# Computational notebook: a minibinder against a Puniceicoccales oxidase-domain protein

## The starting design and how it sits

The target is a pyridoxamine 5'-phosphate oxidase N-terminal domain-containing protein from Puniceicoccales. The binder is a 64-residue minibinder. Structures and binding effects alike are computed from models, and no experiment has tested them.

Target sequence: MIQLPQEILEAWEVRDPVAVFTTVDGDGVPNTIYVSMCALRADGRILIGDVHFSKTFDNLQAGRPEVAFLFFAKDHSAYQLKGQVRYASEGPLFEEGQCLAKPEFRLKGVVEIQITQAYKGSEQLGL

Starting binder sequence: GSAPKLSDEEFFAALEEKYREAEAAQKANGGQAILYPFELDGEKYAIFVSENGDMALIDLSQQQ

Here is the predicted structure of the unmutated complex.
Amino acid sequence: MIQLPQEILEAWEVRDPVAVFTTVDGDGVPNTIYVSMCALRADGRILIGDVHFSKTFDNLQAGRPEVAFLFFAKDHSAYQLKGQVRYASEGPLFEEGQCLAKPEFRLKGVVEIQITQAYKGSEQLGL
Amino acid sequence: GSAPKLSDEEFFAALEEKYREAEAAQKANGGQAILYPFELDGEKYAIFVSENGDMALIDLSQQQ
Repeated sequence: MIQLPQEILEAWEVRDPVAVFTTVDGDGVPNTIYVSMCALRADGRILIGDVHFSKTFDNLQAGRPEVAFLFFAKDHSAYQLKGQVRYASEGPLFEEGQCLAKPEFRLKGVVEIQITQAYKGSEQLGL
Repeated sequence: GSAPKLSDEEFFAALEEKYREAEAAQKANGGQAILYPFELDGEKYAIFVSENGDMALIDLSQQQ
């Protein structure tokens, strides 16, 4: 279990619910979207719900595992979390992720990010 | 008001129509990324549509 710095946990509590999620294809070309069905799990991993991803879905299936996740706290500070991704459309992760959205949204899959680097602006934070 | 709550099937169908509307609006906006707001079943939402066709539902009812 990786403990995130307390600063990040506090920023998460008061964040703008809209975050920015970046994935990369097999050539390392990034694709960036807004997301909002997100949770920070007690073990320090980010979950994201997928309903209608397109290029992002392609990257999650056949791209590189490196991703970035950017969120903003109430004071407008930006936090960038970088890590490794996996995706599930069934099984324990998928079932766990059903709480990210109302059942009628019918999630197609769940993203899990294991965070390996964190930044506040240009300053790298300790993990 | 007194509008009846949608069934899960009706909600899903209505939501899928909103995705189609958002995609059409993005095309009408020159293919640039957009944010398409709407209300459904008394709740506020938006759909983000990227220039690459990703669509992400944003549930604005949780901004309180």

The binder meets the target with one face of helix 1, with strands 2 and 3, and with the loop between those strands. On the helix, F11 and L15 pack on target F105, and F11 also touches target E104. F12 lies against target R106, and E9 forms a salt bridge with that same arginine. Further along, E16 hydrogen-bonds to target H52, and Y19 packs on target V51 and H52. D8 is less comfortable, since its negative charge sits close to target E104.

On the strands, Y45 hydrogen-bonds to target K102 and packs on F105, while F48 covers target I33 and Y34. D54 is the busiest residue: its side chain hydrogen-bonds to target N31 and T56 and to the backbone of S54, K55 and T56. Nearby, N52 hydrogen-bonds to target N31 and packs on K55. M55 pairs backbone to backbone with target H52, and L57 uses its backbone to hydrogen-bond to target S36 while its side chain packs on F105. I58 packs on target V18 and S36.

The site is therefore mixed. It has greasy patches around F105, I33 and V18, basic side chains at K55, K102 and R106, and an acid at E104.

## Trial 1: D54->N/S61->L

The replacements are D54->N in strand 3 and S61->L in the loop near the C-terminus. The pair is predicted to be strongly deleterious, and the starting design remains the best design so far. D54 holds the hydrogen-bond network to target N31, T56 and the S54–T56 backbone, whereas S61 only grazes target K102. The model cannot place the variant reliably, so its new contacts are unknown. Asparagine is close to aspartate in size but has no charge, and that loss beside target K55 may be part of the reason. L61 could also contribute.

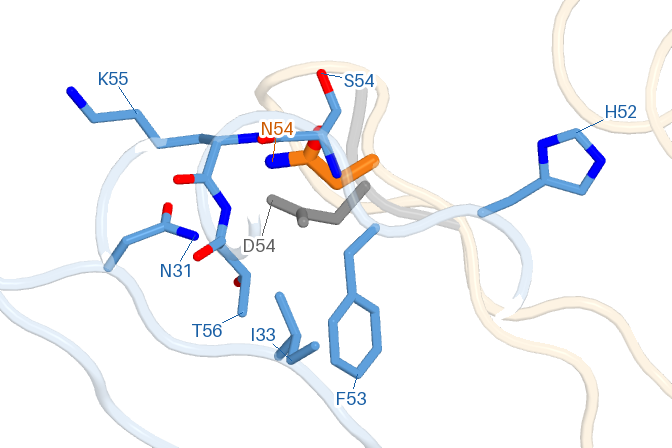
Close-up of D54->N, the variant laid onto the earlier design's pose, with the old side chain gray, the new one orange and target residues including N31, K55 and T56 blue. Throughout, dashed lines are the polar contacts of just the one model drawn; the discussion ignores those that don't recur across predictions.

## Trial 2: F12->T/F48->K

Here F12 on helix 1 becomes threonine and F48 on strand 2 becomes lysine. This variant is less likely to bind, by the model, and is not carried forward. F12 was packing on target R106, and F48 on target I33 and Y34. No dependable pose shows what T12 and K48 do instead. Both aromatic surfaces are gone at once, one traded for a small polar side chain and the other for a charged one, which may explain the drop. The trial cannot divide the loss between them.

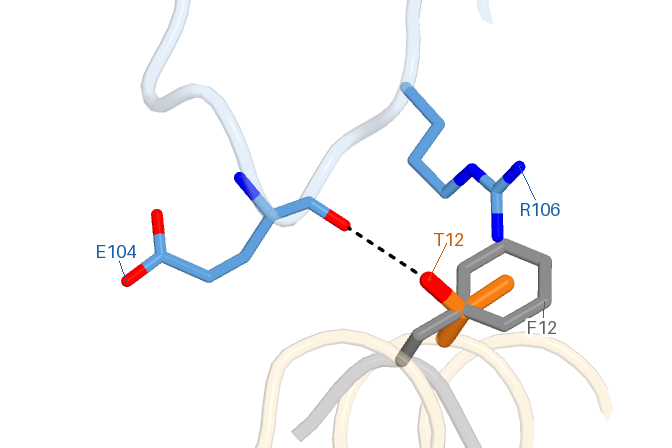
Close-up of F12->T, with target E104 and R106 drawn.

## Trial 3: Y19->L/D54->W

Y19, near the far end of the helix 1 contact, is replaced by leucine, and D54 by tryptophan. Predicted affinity falls a long way, and the starting design is kept. Y19 had packed on target V51 and H52, and D54 had made its dense set of hydrogen bonds. The variant's own contacts cannot be read with confidence. Tryptophan is much larger than aspartate and carries no negative charge, so it probably cannot stand in for D54 in this polar pocket. The effect of L19 remains unseparated.

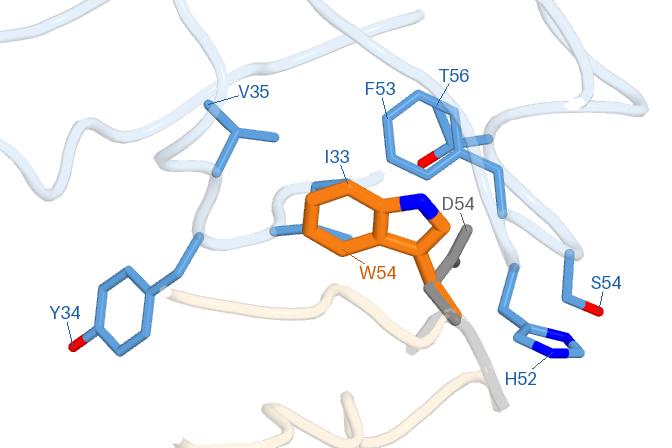
Close-up of D54->W, the variant laid onto the earlier design's pose, with target residues including I33, S54 and T56 drawn.

## Trial 4: F48->L/A56->M

F48 becomes leucine, and A56 on strand 3 becomes methionine. The model expects weaker binding, so neither replacement is kept. F48 covers target I33 and Y34, and A56 makes only slight contact with that same tyrosine. The new arrangement is not resolved well enough to interpret. Leucine stays hydrophobic but gives up the aromatic ring, while methionine adds bulk; either change might disturb the surface facing Y34.

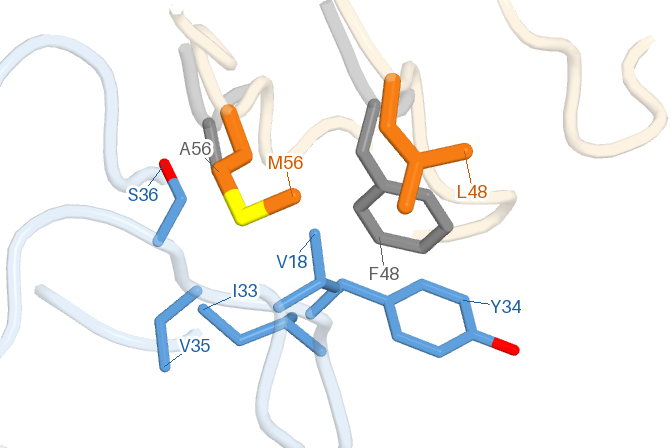
Close-up of A56->M and F48->L, with target residues including V18, I33 and Y34 drawn.

## Trial 5: F11->A/N52->S

F11 on helix 1 is cut back to alanine, and N52 in the loop becomes serine. Together they are predicted to be beneficial, and both are carried forward in the new best design so far. A11 still touches target E104 but no longer reaches F105. S52 keeps the hydrogen bond to target N31 and the packing on K55. F48, itself unchanged, loses its contact with I33. The contact list has shrunk, so it does not explain the gain, and the credit belongs to the pair.

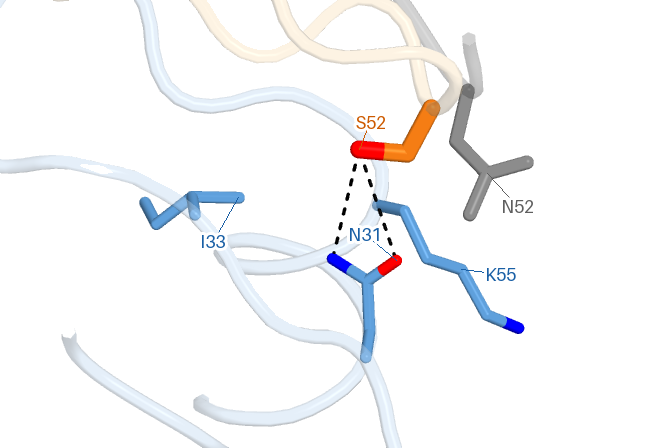
Close-up of N52->S, with target N31, I33 and K55 drawn.

## Trial 6: F12->M/M55->F/L57->M

Three hydrophobic residues change: F12->M on the helix, and M55->F and L57->M on strand 3. The triple is predicted to weaken binding greatly, and the best design so far stands. Beforehand, F12 packs on target E104 and R106, M55 lies against H52, and L57 packs on M37 and F105. The model gives no trustworthy view of the replacements. All three side chains remain hydrophobic, so greasiness alone seems not to be enough; size and shape may matter too. Which change does the damage is unknown.

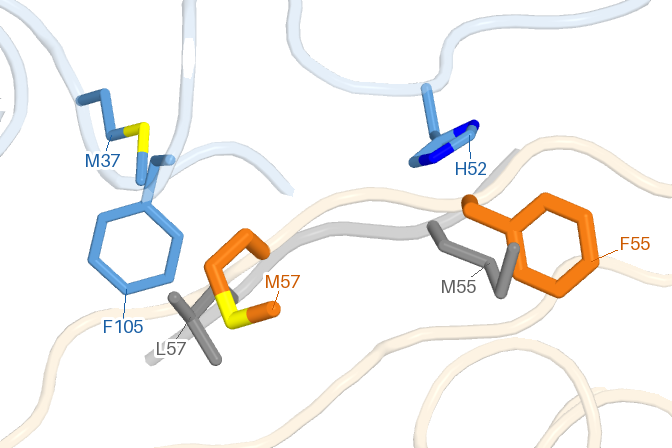
Close-up of L57->M and M55->F, with target M37, H52 and F105 drawn.

## Trial 7: F12->Q

F12 is replaced by glutamine, alone. By the model this design is less likely to bind, and phenylalanine stays. Q12 gains a side-chain hydrogen bond to the backbone of target R106 and still packs on that residue, but it loses the packing on E104. The new hydrogen bond apparently does not repay the lost aromatic surface in this background.

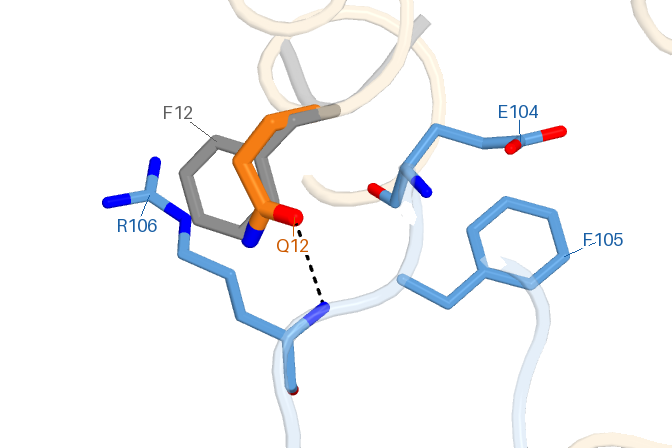
Close-up of F12->Q, with target E104, F105 and R106 drawn.

## Trial 8: L57->I

L57 on strand 3 becomes isoleucine, with nothing else altered. Predicted affinity rises, and I57 joins A11 and S52 in the best design so far. The backbone hydrogen bond to target S36 and the packing on F105 persist, while contact with M37 disappears. Elsewhere, Y45 loses its hydrogen bond to K102. Leucine and isoleucine match in size and polarity, so the gain must come from something subtler than the listed contacts reveal.

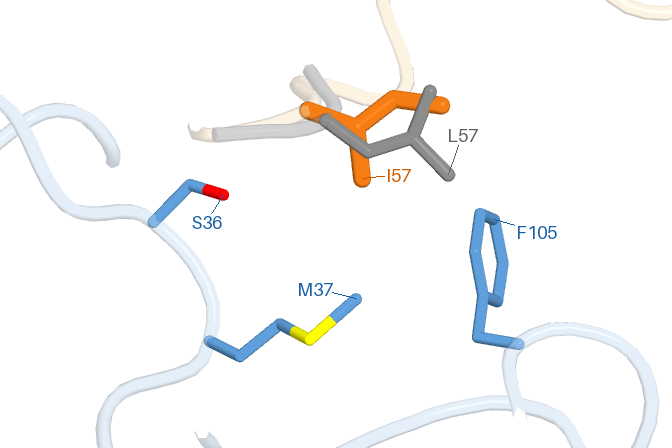
Close-up of L57->I, with target S36, M37 and F105 drawn.

## Trial 9: F12->Q/G31->N/I57->L

Glutamine is placed at position 12 again, G31 in a loop becomes asparagine, and I57 returns to leucine. This combination is predicted to be strongly deleterious and is set aside. Q12 makes only marginal contact with target E104 and R106. L57 regains M37, and Y45 regains its hydrogen bond to K102, yet E16 loses its hydrogen bond to H52 and L15 its contact with E104. Position 31 has no steady target contact in either form. The thinner helix contact may account for some of the fall, though the three changes remain entangled.

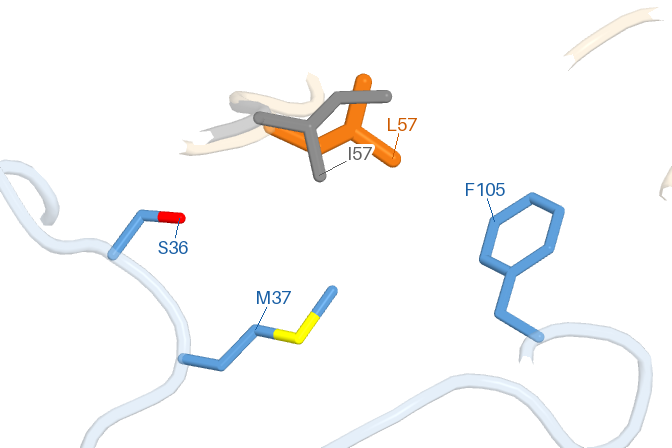
Close-up of I57->L, with target S36, M37 and F105 drawn.

## Trial 10: D54->Q

D54 is exchanged for glutamine as a single replacement. The model predicts a large loss of binding, and aspartate is retained. D54 was hydrogen-bonding to target N31 and T56 and to the backbone of S54, K55 and T56. Glutamine's contacts cannot be determined reliably. It is polar, but longer and uncharged, which probably suits this close-fitting network poorly. This time no second change shares the blame.

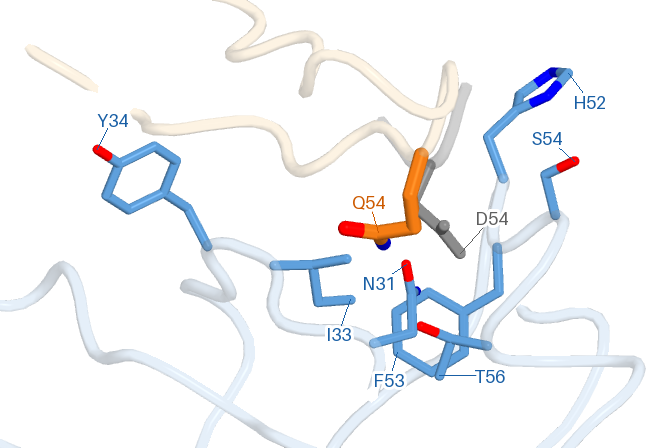
Close-up of D54->Q, the variant laid onto the earlier design's pose, with target residues including N31, S54 and T56 drawn.

## Trial 11: E16->I/S52->D

E16 on helix 1 becomes isoleucine, and S52 becomes aspartate. Binding is predicted to be much weaker, so both originals remain. E16 had hydrogen-bonded to target H52, and S52 to N31 while packing on K55. There is no reliable pose for the pair. Isoleucine cannot make a side-chain hydrogen bond, a likely cost near H52. The extra acid at 52 might have been expected to suit K55, but any such benefit does not rescue the combination.

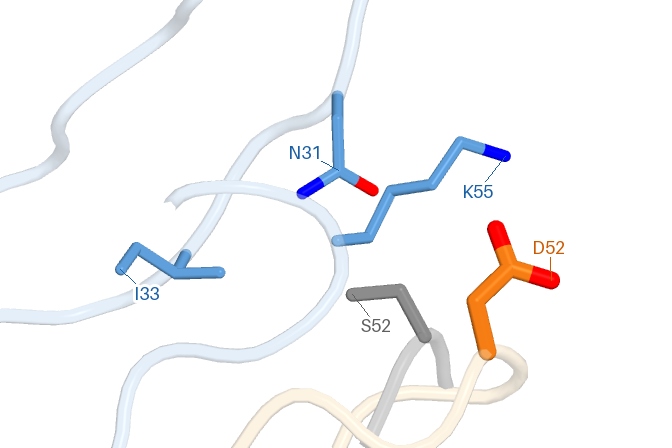
Close-up of S52->D, with target N31, I33 and K55 drawn.

## Trial 12: F12->Q

F12->Q is tried alone once more, now with I57 in place. It is predicted to be roughly neutral, and F12 is kept. Q12 packs on target R106 but not on E104. E16 loses its hydrogen bond to H52 and L15 its contact with E104, while Y45 gains a hydrogen bond to K102 and I57 a contact with V51. These gains and losses may offset one another. The same replacement looked harmful before L57->I, so its value depends on its surroundings.

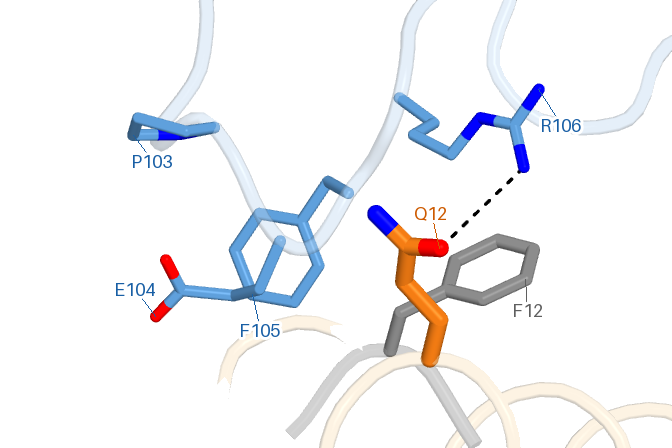
Close-up of F12->Q, with target P103, E104, F105 and R106 drawn.

## Trial 13: E16->Q/Y19->R/M55->Y

The replacements are E16->Q and Y19->R on helix 1, and M55->Y on strand 3. The triple is far less likely to bind, by the model, and is not adopted. Q16 no longer holds target H52. R19 hydrogen-bonds to H52 but leaves V51, and Y55 keeps M55's contacts. E9 gains a salt bridge with R106, so the variant has contacts to show in its favor. Trading the aromatic Y19 for a charged residue may hurt, but the contacts do not settle which change matters most.

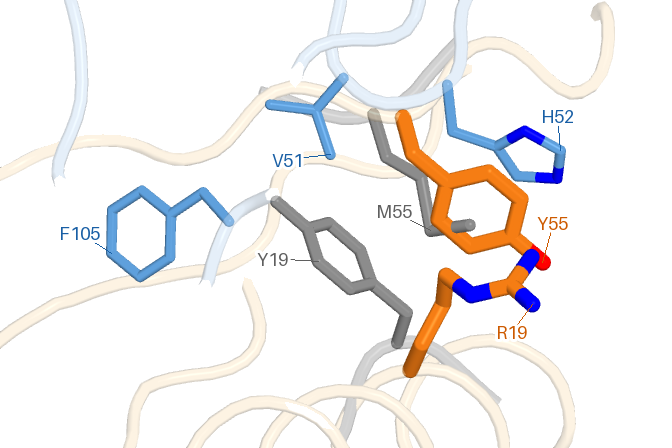
Close-up of Y19->R and M55->Y, with target V51, H52 and F105 drawn.

## Trial 14: F12->H/F48->D

F12 becomes histidine and F48 becomes aspartate. The pair is predicted to strengthen binding, and both enter the new best design so far. H12 keeps the packing on target E104 and R106 and adds a side-chain hydrogen bond to the backbone of E104. D48 still packs on Y34 but gives up V18, and S52 loses its hydrogen bond to N31. Histidine combines an aromatic ring with polarity, which plausibly fits this charged edge. How much D48 helps is not isolated.

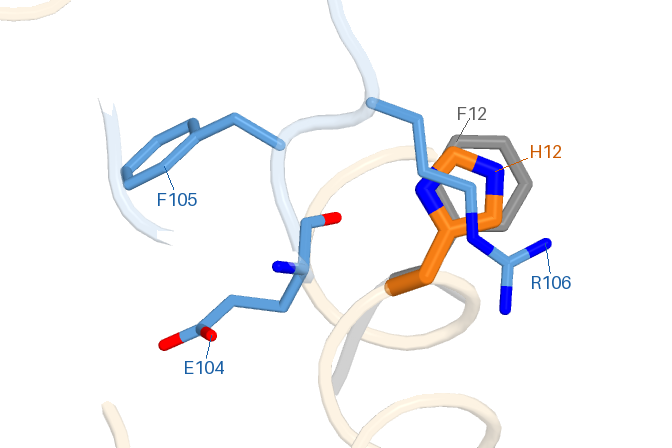
Close-up of F12->H, with target E104, F105 and R106 drawn.

## Trial 15: D8->V/S52->N

D8, at the start of the helix 1 contact, becomes valine, and S52 returns to asparagine. Together they are predicted to be deleterious, so D8 and S52 stay. On paper the contacts improve: V8 packs on target P103 and E104 without a like charge, and N52 hydrogen-bonds to N31 and, through its own backbone, to S54. The contacts do not explain the lower ranking.

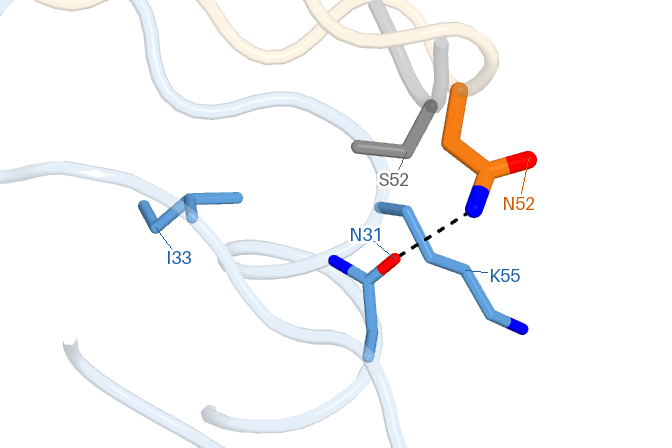
Close-up of S52->N, with target N31, I33 and K55 drawn.

## Trial 16: L15->R/I57->V

L15 in the middle of the helix becomes arginine, and I57 becomes valine. Predicted affinity drops sharply, and neither replacement is kept. R15 still packs on target E104 and F105 and forms a salt bridge with E104, but its positive charge also lies near K102. V57 keeps both the backbone hydrogen bond to S36 and the packing on F105, with a smaller side chain. Repulsion from K102 is one plausible cost, though V57 may share responsibility.

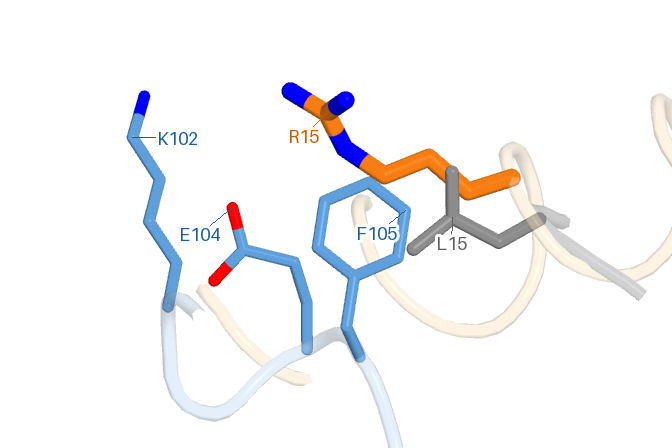
Close-up of L15->R, with target K102, E104 and F105 drawn.

## Trial 17: D8->V/A13->E/S52->N

D8->V and S52->N appear together again, now with A13->E on the helix. The model again expects weaker binding, and the best design so far is unchanged. V8 and N52 make the same favorable-looking contacts as before, and position 13 has no steady target contact as alanine or glutamate. Nothing in the interface accounts for the outcome.

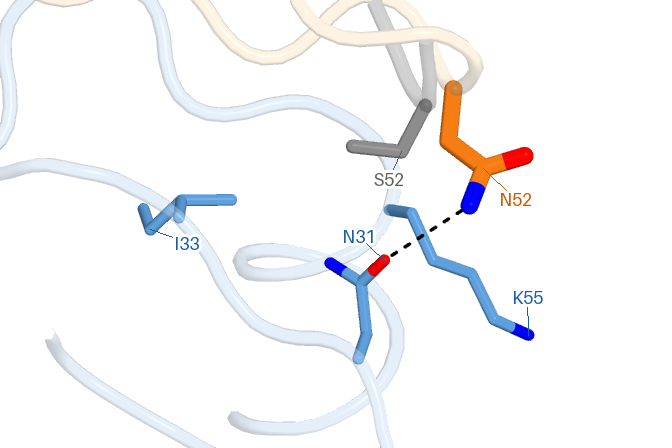
Close-up of S52->N, with target N31, I33 and K55 drawn.

## Trial 18: A3->K/I58->R

A3 near the N-terminus becomes lysine, and I58 on strand 3 becomes arginine. The pair is predicted to be about neutral and is not carried forward. Position 3 has no steady target contact either way. R58 still packs on target V18, and neighboring D59 gains a salt bridge with K102. Arginine's long side chain can evidently keep the V18 contact despite its charge.

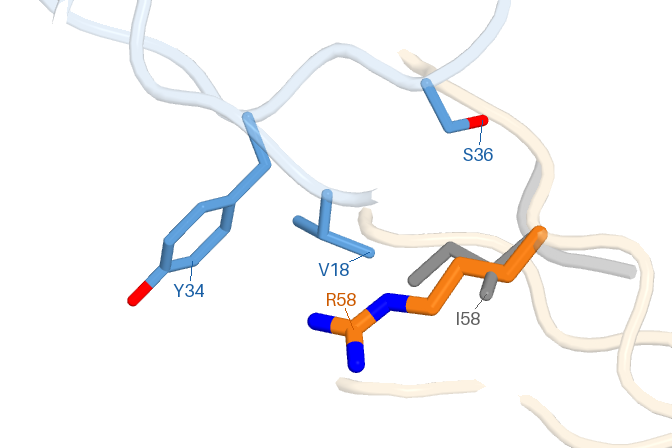
Close-up of I58->R, with target V18, Y34 and S36 drawn.

## Trial 19: D8->V/S52->N/I58->R

D8->V and S52->N are now joined by I58->R. This set is predicted to be beneficial, and all three become part of the best design so far. V8 packs on target P103 and E104, N52 hydrogen-bonds to N31, and R58 holds V18. E43 and D59 both gain salt bridges with K102, and D54 regains its packing on K55. The added opposite-charge pairs may help. Since the first two changes looked harmful without R58, the benefit appears to belong to the combination.

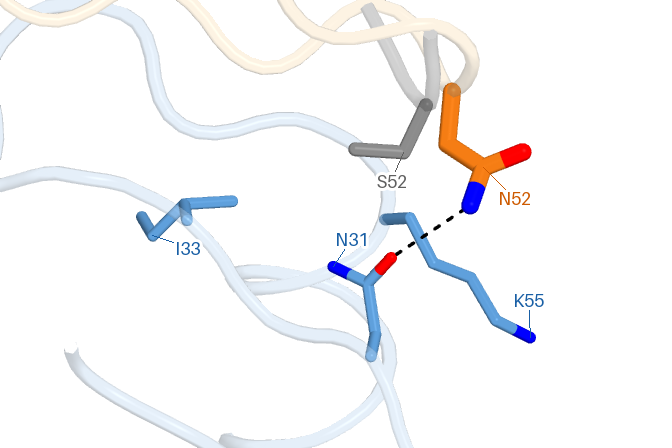
Close-up of S52->N, with target N31, I33 and K55 drawn.

## The best design overall

The last variant is the best overall, with a large predicted improvement over the starting design. It differs by D8->V, F11->A, F12->H, F48->D, L57->I and I58->R; position 52 is asparagine again. The model places its interface with confidence.

Final binder sequence: GSAPKLSVEEAHAALEEKYREAEAAQKANGGQAILYPFELDGEKYAIDVSENGDMAIRDLSQQQ

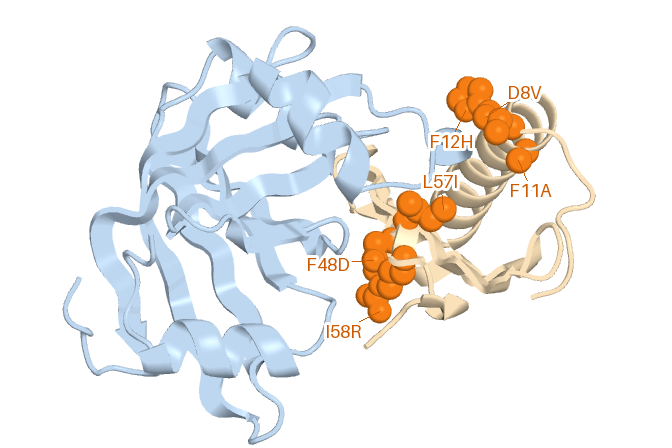
The whole final complex, with the target pale blue, the binder pale orange and the side chains that differ from the start shown as orange spheres.

## What this target wants from a binder

The predictions favor, above all, aspartate at 54, where a short, negatively charged side chain can serve target N31, T56 and the S54–T56 backbone. Asparagine, tryptophan and glutamine all fare far worse there, and glutamine does so alone.

Against F105, position 57 favors isoleucine. The switch from leucine is a clean single-change gain, while methionine and valine appear only in losing combinations. Leucine at 15 also serves this patch, and arginine there is suspect but not isolated. At 11, alanine is tolerated and may help.

Beside E104 and R106, position 12 seems to want an aromatic side chain that can also hydrogen-bond. Histidine appears in the winning background, glutamine ranges from harmful to neutral, and threonine and methionine occur only in losing sets. Valine at 8 removes a like charge near E104, but it pays off only alongside R58 and N52.

Near H52, the predictions favor keeping E16, Y19 and M55, although every test of them was mixed with other changes. At 52, small polar serine or asparagine can both work, depending on the background, while aspartate is doubtful. At 48, aspartate is accepted alongside H12, so a greasy residue is not essential; lysine and leucine did poorly in company.

Finally, K102 offers a place for acids, as E43 and D59 suggest. The general caution is to avoid disturbing D54, to avoid placing positive charge close to K102, and not to judge a replacement by its contact count alone.